# Reading a Minibinder Against MopA, Swap by Swap

The target is the molybdenum-pterin-binding protein MopA from Coriobacteriia, or possibly a single domain of it. Proteins of this family bind molybdate.

Target sequence: MNGVVSIDLGDATIKADITMEAIESLGLEEGMESYAIIKATNVMFAAGSERIANISARNQLVGTIESVKEGAVNGHVRLALADGSHIMGSITNEAIENLGLKAGEPAVAIIKATDVIVGVE

The site centers on a target strand running from Y35 to K39, with A40 just beyond it. Around it lie L9, I87 and M88, which are nonpolar, and a rim of charged residues: D8, E33, K39 and E121. The site therefore offers greasy surface, charge and open strand backbone close together.

The starting binder is an 89-residue minibinder. Its helix 1 lies over the target's Y35, I37 and K39, while its strand 1 pairs with the target strand through backbone hydrogen bonds. Its strand 2 sits near the target's D8, L9 and M88.

Starting binder: QKLSKFQQKVKKDILKIFREEYKENLKKGGGSSSKFTFELIIVMPLPTKNGKKLRGVLGSIPIEVDDGSDAEEEAEEQIKKFLLEIQEQ

Modelled complex:
Amino acid sequence: MNGVVSIDLGDATIKADITMEAIESLGLEEGMESYAIIKATNVMFAAGSERIANISARNQLVGTIESVKEGAVNGHVRLALADGSHIMGSITNEAIENLGLKAGEPAVAIIKATDVIVGVE
Amino acid sequence: QKLSKFQQKVKKDILKIFREEYKENLKKGGGSSSKFTFELIIVMPLPTKNGKKLRGVLGSIPIEVDDGSDAEEEAEEQIKKFLLEIQEQ
Repeated sequence: MNGVVSIDLGDATIKADITMEAIESLGLEEGMESYAIIKATNVMFAAGSERIANISARNQLVGTIESVKEGAVNGHVRLALADGSHIMGSITNEAIENLGLKAGEPAVAIIKATDVIVGVE
Repeated sequence: QKLSKFQQKVKKDILKIFREEYKENLKKGGGSSSKFTFELIIVMPLPTKNGKKLRGVLGSIPIEVDDGSDAEEEAEEQIKKFLLEIQEQ
């Protein structure tokens, strides 16, 4: 059995889907201070300026691509969000090319709730 | 400068994830002559100067180390620097 934890960022919310055992072990309760860690390799991207309908991922963050840095196999996409924060994703160079991800273009960062790691103070 | 107890816990958790990712990179047979890059998105509460807590800040921490025996030490120093810097905002 899993539970869904919402981590508020002021203007945005990140959802995490963790086991009930983890919730109990961490002592998580509503209103408790927590933090989240997401690996950049677990961030997916879609081209465009609107959230994607009909997919099961619970986290979709709309932004504008600030930069794309080429690597050996994976490139790094830096997405600027409206509130001035940034999110970074690491996807294959092939995916970047196929989606046309370029600086200045809109994109949506997509993060599965199960890929969000939750910690507490 | 010193990290708070909370920041120390965050650093420890990030290093644990780094070790797992670095170990997986070595299994792929990567050459020791290349750099290993690793990036996290961190959402955490931040104290303010007036003692109020802000909700977390969504920011990215890029970790780039030379492949070799000092990789974890290099990563730890970069994580520490990042955590201290976001406190200065």

Structures and binding effects alike come from a structure prediction model's scoring of the interface; nothing here was measured. Each mutant is compared with the parent, the best design so far.

## 1. G56P

Q: Position 56 is on the binder's strand 2. What does the swap G56P do, replacing the smallest residue with a rigid, nonpolar ring?

A: This mutant outperforms the parent in silico and becomes the new parent. G56 only grazes the target's D8 and L9, whereas P56 rests firmly against both. The likely reason is size: proline brings nonpolar surface that glycine lacks, and L9 is a nonpolar neighbor.

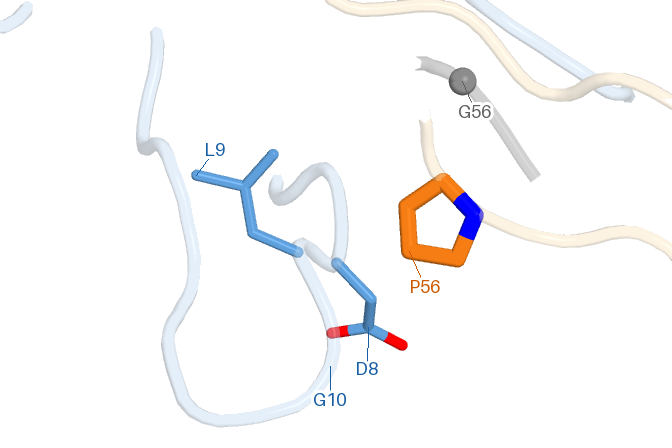
G56P on the binder, with the old side chain in gray, the new one in orange and the target's D8, L9 and G10 in blue. Dashes in these pictures mark polar contacts in a single prediction; the text goes by what most predictions agree on, which may be fewer bonds.

## 2. F6M and L58I

Q: Two swaps arrive together. F6M trades an aromatic ring for a flexible chain on helix 1, and L58I reshapes a nonpolar side chain on strand 2. How does the pair fare?

A: Predicted binding is stronger, and the double mutant is the parent from here on. F6 sits against the target's Y35 and E121; M6 keeps both and adds E33. I58 holds on to L9 and S85 but loses L58's contact with I87. Nearby, the binder's K5 gains E121 and K9 gains Y35. Methionine's flexibility may help it fit this mixed patch, but the two swaps are not separated, so neither can claim the gain.

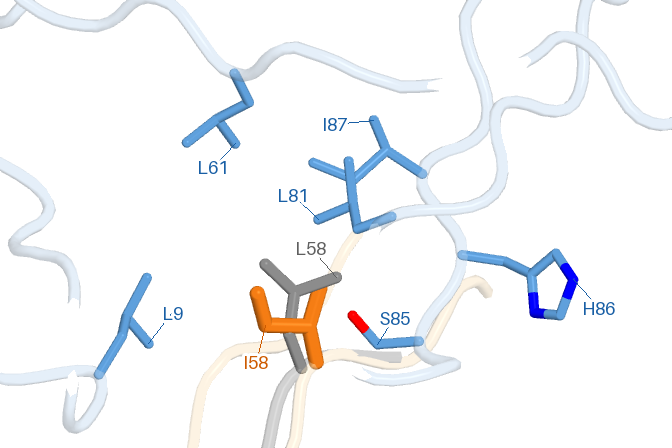
L58I on the binder, beside the target's L9, S85 and I87.

## 3. M6H, L40I and P56H

Q: What if two positions become histidine, M6H on helix 1 and P56H on strand 2, while L40I makes a subtle change of shape on strand 1?

A: The triple mutant underperforms in silico, so the parent stays. H6 keeps the target's Y35 and E121 but loses E33. I40 keeps I37 but loses K39. H56 gives up L9, touches I7 instead, and its side chain hydrogen-bonds to the backbone of D8 and S34. Those new polar contacts evidently don't offset the rest. One possible reason is that histidine is more polar than the residues it replaces, though the three swaps can't be told apart.

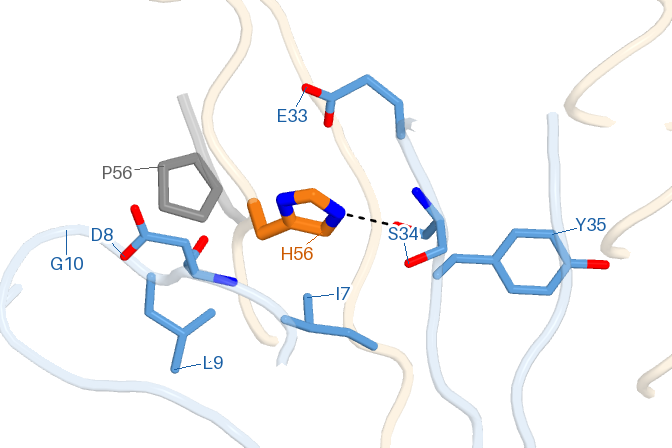
P56H on the binder, near the target's I7, D8, L9 and S34.

## 4. M6V and E21A

Q: Both of these swaps shorten side chains on helix 1: M6V near one end, E21A further along. What follows?

A: The pair is predicted to be harmful, and the parent is kept. M6 reaches the target's E33, Y35 and E121, while the shorter V6 touches only Y35. E21 forms a salt bridge with the target's K39, and A21 has no steady contact at all. Lost reach and lost charge are both plausible causes, and this mutant can't say which matters more.

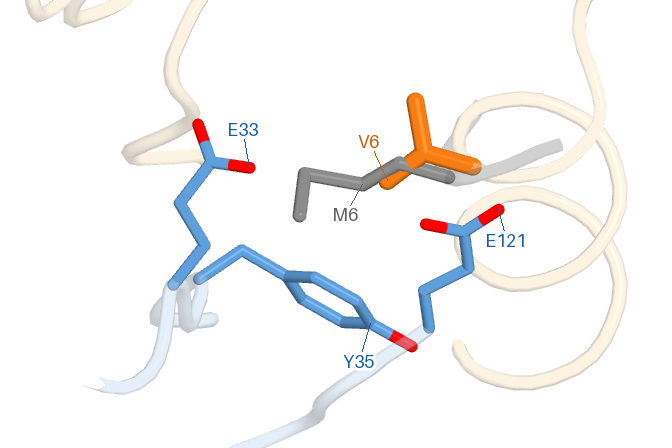
M6V on the binder, with the target's E33, Y35 and E121.

## 5. V43A

Q: Position 43 is on strand 1, facing the target. What does trimming it with V43A do?

A: Very little: the mutant scores level with the parent, which stays in place. A43 loses the side-chain contact with the target's A36 but still touches L9. Its backbone hydrogen bond with A36 also survives. That bond doesn't depend on the side chain, which may be why the trim is tolerated.

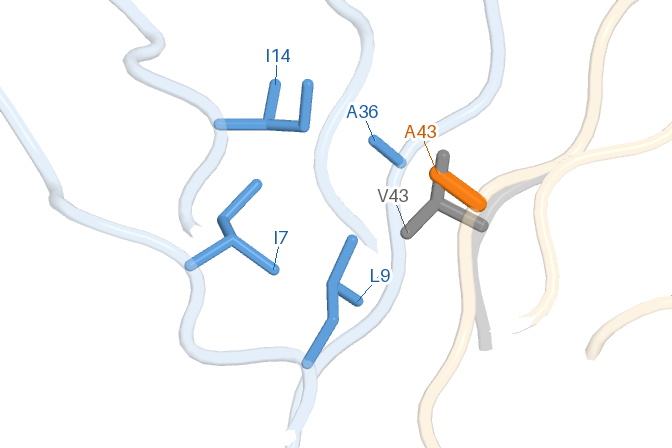
V43A on the binder, next to the target's L9 and A36.

## 6. P45H

Q: Further along strand 1, P45H replaces a nonpolar ring with one that can hydrogen-bond. Does the prediction move?

A: It hardly moves, and the parent carries on. P45 only brushes the target's E33 and S34. H45 looks busier, resting against D8 and hydrogen-bonding through its side chain to E33 and to the backbone of D8. Even so, no predicted gain appears. The contacts alone don't explain why.

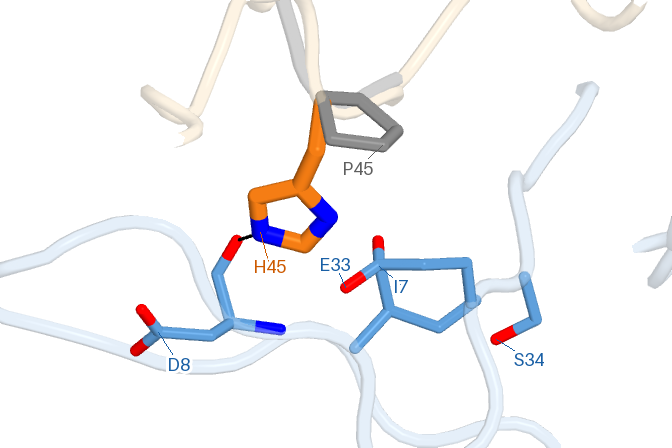
P45H on the binder, facing the target's D8, E33 and S34.

## 7. L40V

Q: On strand 1, L40V exchanges one nonpolar side chain for a smaller, branched one. What is the effect?

A: On its own, the swap is predicted to be harmless, neither gain nor loss, and the parent is unchanged. L40 lies against the target's I37 and K39; V40 keeps only I37. The binder's F38 also loses K39 and I42 loses I37, while I14 on the helix picks up I37. Valine is still nonpolar, so it probably remains a fair partner for isoleucine.

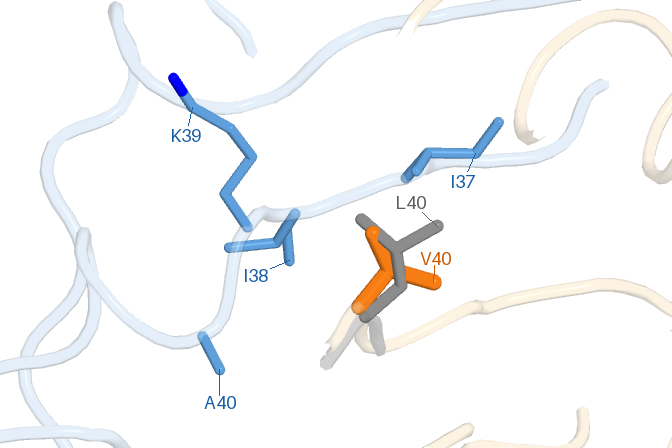
L40V on the binder, beside the target's I37 and K39.

## 8. L40V, P45K and G68N

Q: Now L40V returns with two companions: P45K, which puts a positive charge on strand 1, and G68N, in a loop. How does this combination do?

A: It outperforms the parent in silico, and all three swaps carry forward. V40 again keeps the target's I37 and gives up K39. K45 comes only loosely near D8 and E33, and position 68 has no steady target contact before or after. K9 gains a backbone hydrogen bond to the target's Y35. Since L40V alone made no difference, the gain seems to need at least one of the others. A lysine near two acidic residues is a reasonable suspect, but P45K is never tested alone.

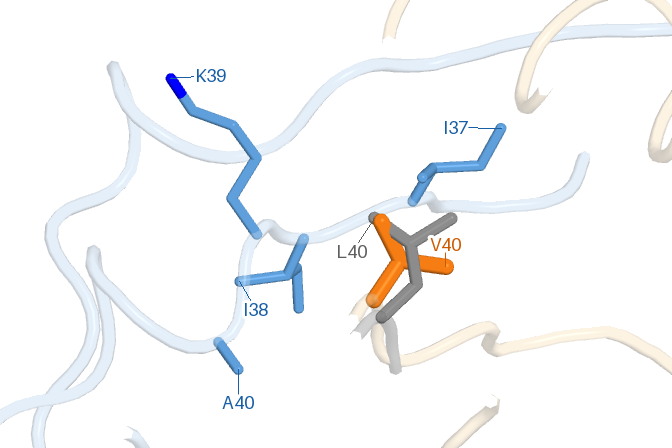
L40V on the binder in the triple mutant, with the target's I37, I38 and K39.

## 9. E21D and I41V

Q: Two conservative swaps come next. E21D shortens an acidic side chain on helix 1, and I41V trims a nonpolar one on strand 1. What changes?

A: Next to nothing: the mutant is on a par with the parent, which remains. D21 keeps the salt bridge to the target's K39, losing only some side-chain packing. V41 still lies against I38 and I87 and still pairs with I38 through the backbone. The charge and the greasy character are both preserved, which probably explains the quiet result.

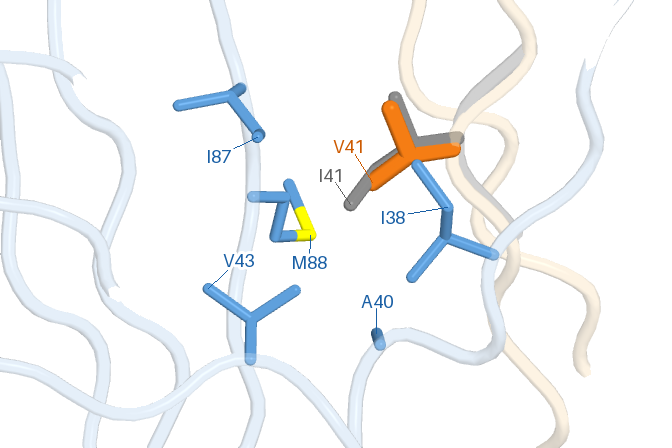
I41V on the binder, against the target's I38 and I87.

## 10. E39F, L54D and P56N

Q: What happens when E39F puts an aromatic ring on strand 1 while L54D and P56N make strand 2 more polar?

A: The sum is predicted to be neutral, so the parent holds. F39 keeps its backbone pairing with the target's A40 and its contact with H76. It loses the hydrogen bond to H76 but gains M88. D54 now sits near E33, and two negative charges tend to repel. N56 still touches L9 and adds a side-chain hydrogen bond to its backbone. Gains and costs may cancel, though the trio hides each share.

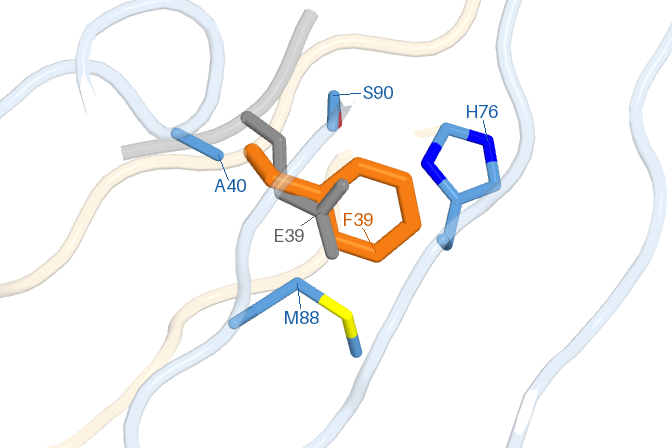
E39F on the binder, near the target's A40, H76 and M88.

## 11. V40A

Q: Position 40 on strand 1 now holds valine. What if V40A cuts it down to a methyl group?

A: The mutant neither outperforms nor underperforms in silico, and the parent stays. V40 sits against the target's I37, while A40 just skims I37, I38 and A40 of the target. K9 loses its backbone hydrogen bond to Y35, but M6 gains E121 and K45 gains D8. This position seems to need little bulk, as the new contacts may make up for the lost ones.

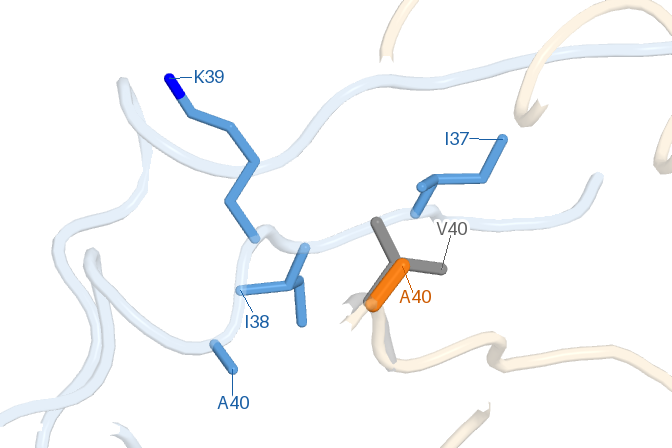
V40A on the binder, by the target's I37, I38 and A40.

## 12. V43A, on the newer parent

Q: V43A has been seen before, on an earlier parent. Does the updated background alter its effect?

A: No, the swap is again predicted to be harmless, and the parent is retained. V43 touches the target's L9, I14 and A36; A43 keeps only L9. The backbone hydrogen bond with A36 persists, and K45 of the binder now rests against L9 too. As before, the surviving backbone bond is a likely reason for the tolerance.

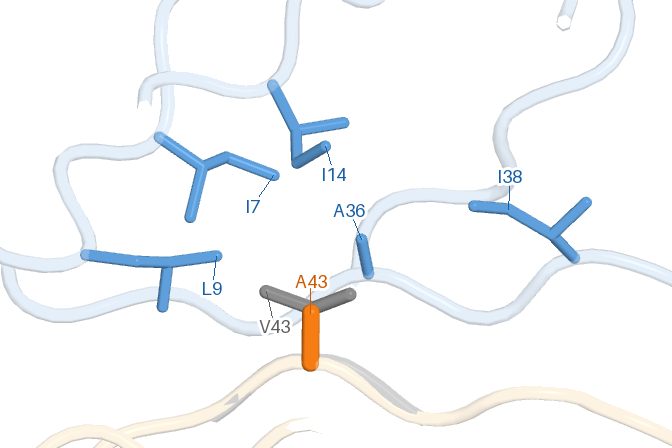
V43A on the binder in the newer parent, with the target's L9, I14 and A36.

## 13. D13K

Q: Midway along helix 1, D13K reverses a charge, from negative to positive. What does that do?

A: It brings a predicted loss, and the parent remains. D13 hydrogen-bonds to the target's Y35 and lies against it. K13 still touches Y35, and reaches I37, but the hydrogen bond is gone. K9 also loses both of its hydrogen bonds to Y35, gaining one to the backbone of E121. This is a single swap, so the loss belongs to it; fewer polar links to Y35 are the probable reason.

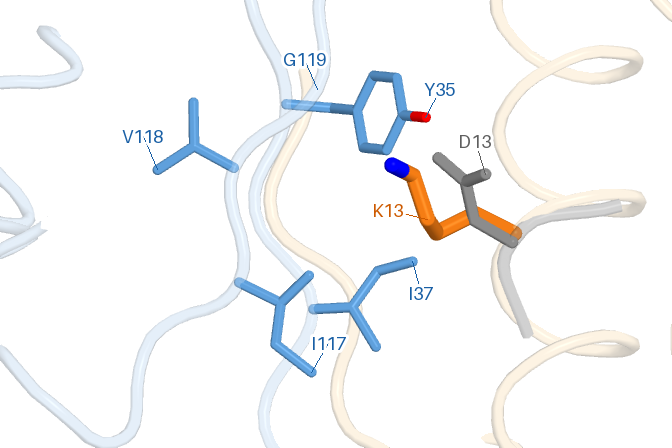
D13K on the binder, close to the target's Y35 and I37.

## 14. I17K and P56M

Q: I17K places a charge in the middle of helix 1, and P56M swaps a ring for a long, flexible nonpolar chain on strand 2. What is the outcome?

A: Predicted binding is far weaker, and the parent is untouched. I17 sits among the target's I37, K39 and I117. K17 loses I37 and leaves a positive charge beside K39, itself positive. M56 keeps P56's contact with L9. The charge is the natural suspect, by repulsion and by poor fit with greasy neighbors, though the pair was only tried together.

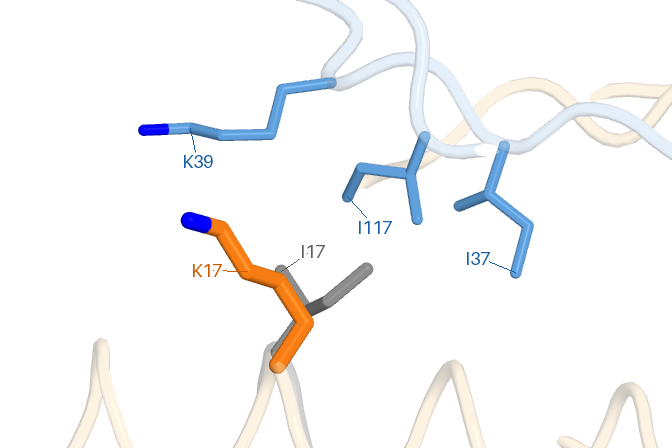
I17K on the binder, among the target's I37, K39 and I117.

## 15. K9R, I14A and I41N

Q: Three swaps: K9R keeps a positive charge on helix 1, I14A trims a nonpolar side chain there, and I41N makes strand 1 more polar. Where does this land?

A: The triple mutant underperforms the parent, which stays. R9 keeps its backbone bond to the target's Y35 but loses the side-chain bonds to Y35 and to the backbone of V120. A14 barely meets I37. N41 keeps its strand pairing with I38 and adds side-chain bonds to the backbone of I38 and M88, yet no longer packs against I38. Lost nonpolar contact may contribute, but the blame can't be divided.

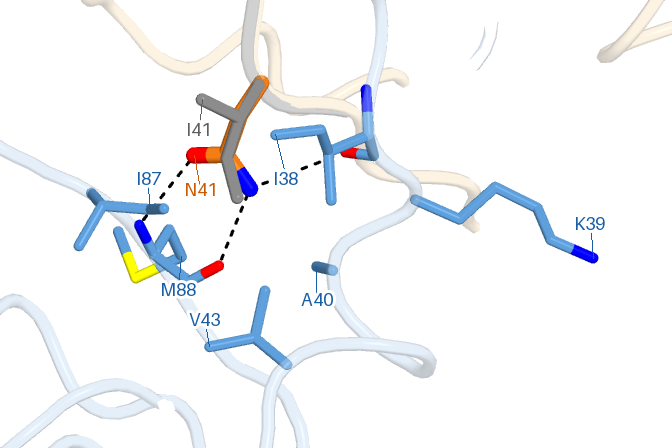
I41N on the binder, with the target's I38, I87 and M88.

## 16. I41V, I58M and E88K

Q: I41V returns, joined by I58M on strand 2 and the charge reversal E88K on helix 2. What does the set do?

A: It draws level with the parent, so nothing is carried forward. V41 keeps every contact of I41. M58 still touches the target's L9 and I87, trading S85 for I14 and L61. Position 88 has no steady target contact with either residue. Both interface swaps stay nonpolar, which probably keeps the prediction steady.

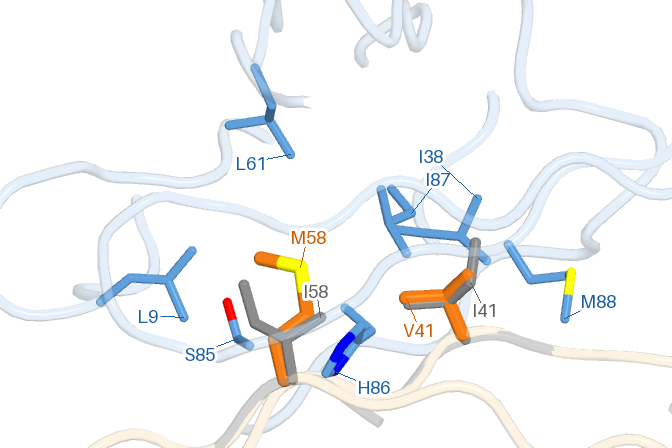
I58M and I41V on the binder, around the target's L9, I38 and I87.

## 17. K5F and I58L

Q: K5F replaces a positive charge with an aromatic ring near the start of helix 1, and I58L restores leucine on strand 2. Does either matter?

A: Together they are predicted to make no real difference, and the parent stands. K5 rests against the target's E121, while F5 only grazes it. M6, however, picks up E121. L58 touches L9, S85 and I87, just as I58 does. Leucine and isoleucine are equally greasy and similar in size, so that part is unsurprising.

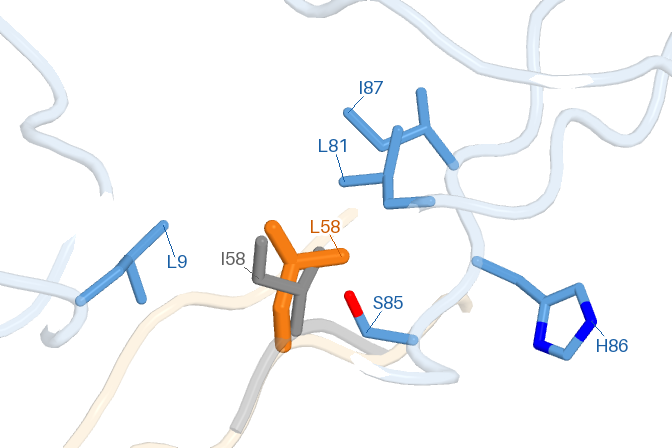
I58L on the binder, beside the target's L9, S85 and I87.

## 18. I42M and I58V

Q: Two more nonpolar exchanges: I42M on strand 1 and I58V on strand 2. How do they score?

A: The pair is predicted to be harmful, and the parent is kept. I42 makes only light contact with the target's A36 and I37, and M42 keeps just A36. At position 58, valine holds L9 but loses S85 and I87. Valine's smaller size may leave that spot underfilled, though I42M could share the cost.

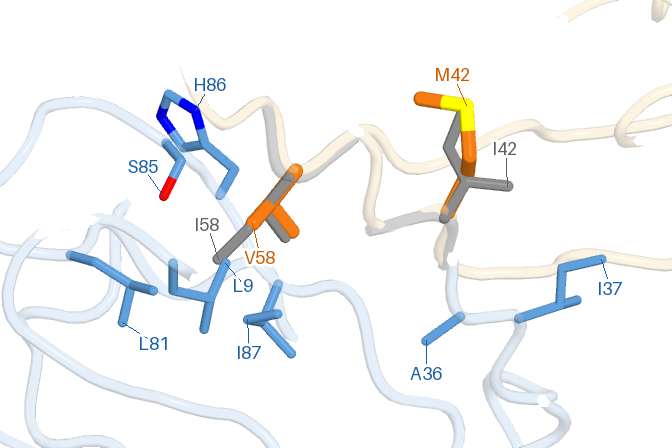
I58V and I42M on the binder, near the target's L9, A36 and I87.

## 19. I42N

Q: Finally, I42N alone puts a polar side chain on strand 1. What becomes of the interface?

A: Predicted binding drops by a large margin, and the parent stands. The binder's pose shifts. N42 now pairs with the target's I38, as I41 did, and its side chain bonds to the backbone of I38 and M88. M44 takes over the pairing with A36 from V43, as if the strand had slipped by one residue. E39's pairing with A40 is lost, as is K9's bond to the backbone of V120. Asparagine's polarity probably favors the new arrangement, at the expense of the old one.

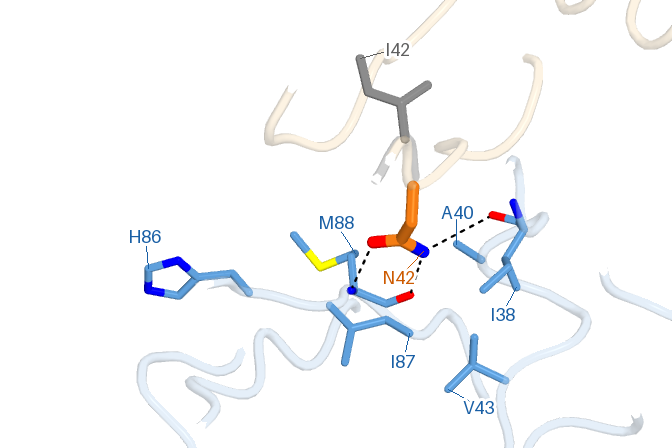
I42N on the binder, with the old binder laid onto the new pose beside the target's I38, I87 and M88.

## The final design

The best design is the parent set by the L40V, P45K and G68N mutant. Against the start it carries F6M, L40V, P45K, G56P, L58I and G68N, and its predicted binding is far stronger.

Final binder: QKLSKMQQKVKKDILKIFREEYKENLKKGGGSSSKFTFEVIIVMKLPTKNGKKLRPVIGSIPIEVDDNSDAEEEAEEQIKKFLLEIQEQ

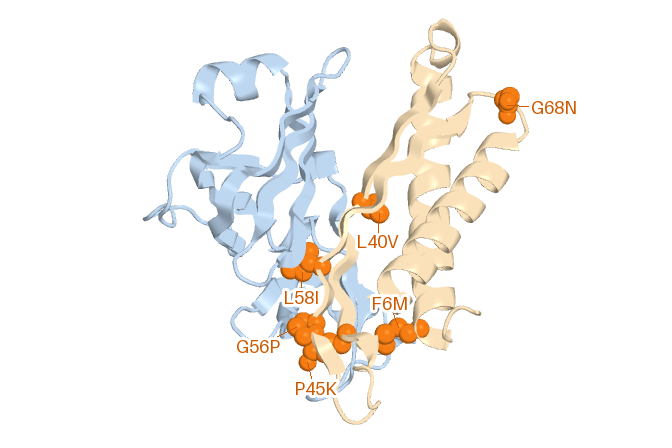
The whole final complex, with the target in pale blue, the binder in pale orange and the side chains that differ from the start as orange spheres.

## What this target wants from a binder

The predictions favor a helix that is greasy in the middle and polar around it. I17 and I14 meet the target's I37, and the nonpolar side chain at 17 looks important: the mutant carrying lysine there fell furthest along with I42N, though P56M came with it. D13 is the clearest case on the helix, since D13K alone was harmful. K9 links to Y35 and to the backbone of V120. An acid at 21 suits K39; aspartate serves as well as glutamate, while alanine appeared only in a losing pair. At position 6, methionine was part of a gain, and histidine and valine were each part of a loss.

On strand 1, backbone pairing with A36, I38 and A40 does much of the work. Side chains at 40 and 43 can shrink to alanine at no predicted cost. Position 41 accepts valine, whereas asparagine there came with a loss. Position 42 should stay nonpolar, because asparagine alone shifted the pose, and even methionine sat in a losing pair. Lysine at 45, near D8 and E33, is promising but unproven.

On strand 2, proline at 56 beats glycine, and nothing tried later improved on it. Position 58 wants a nonpolar side chain large enough to reach I87: isoleucine, leucine and methionine all held up, while valine came with a loss.

What to avoid, then, is positive charge near K39, polar side chains in the strand's greasy positions, and the loss of hydrogen bonds to Y35. Extra hydrogen bonds are no guarantee either, as P45H and I42N show. All of this is what the predictions favor; whether any of these designs binds remains unknown.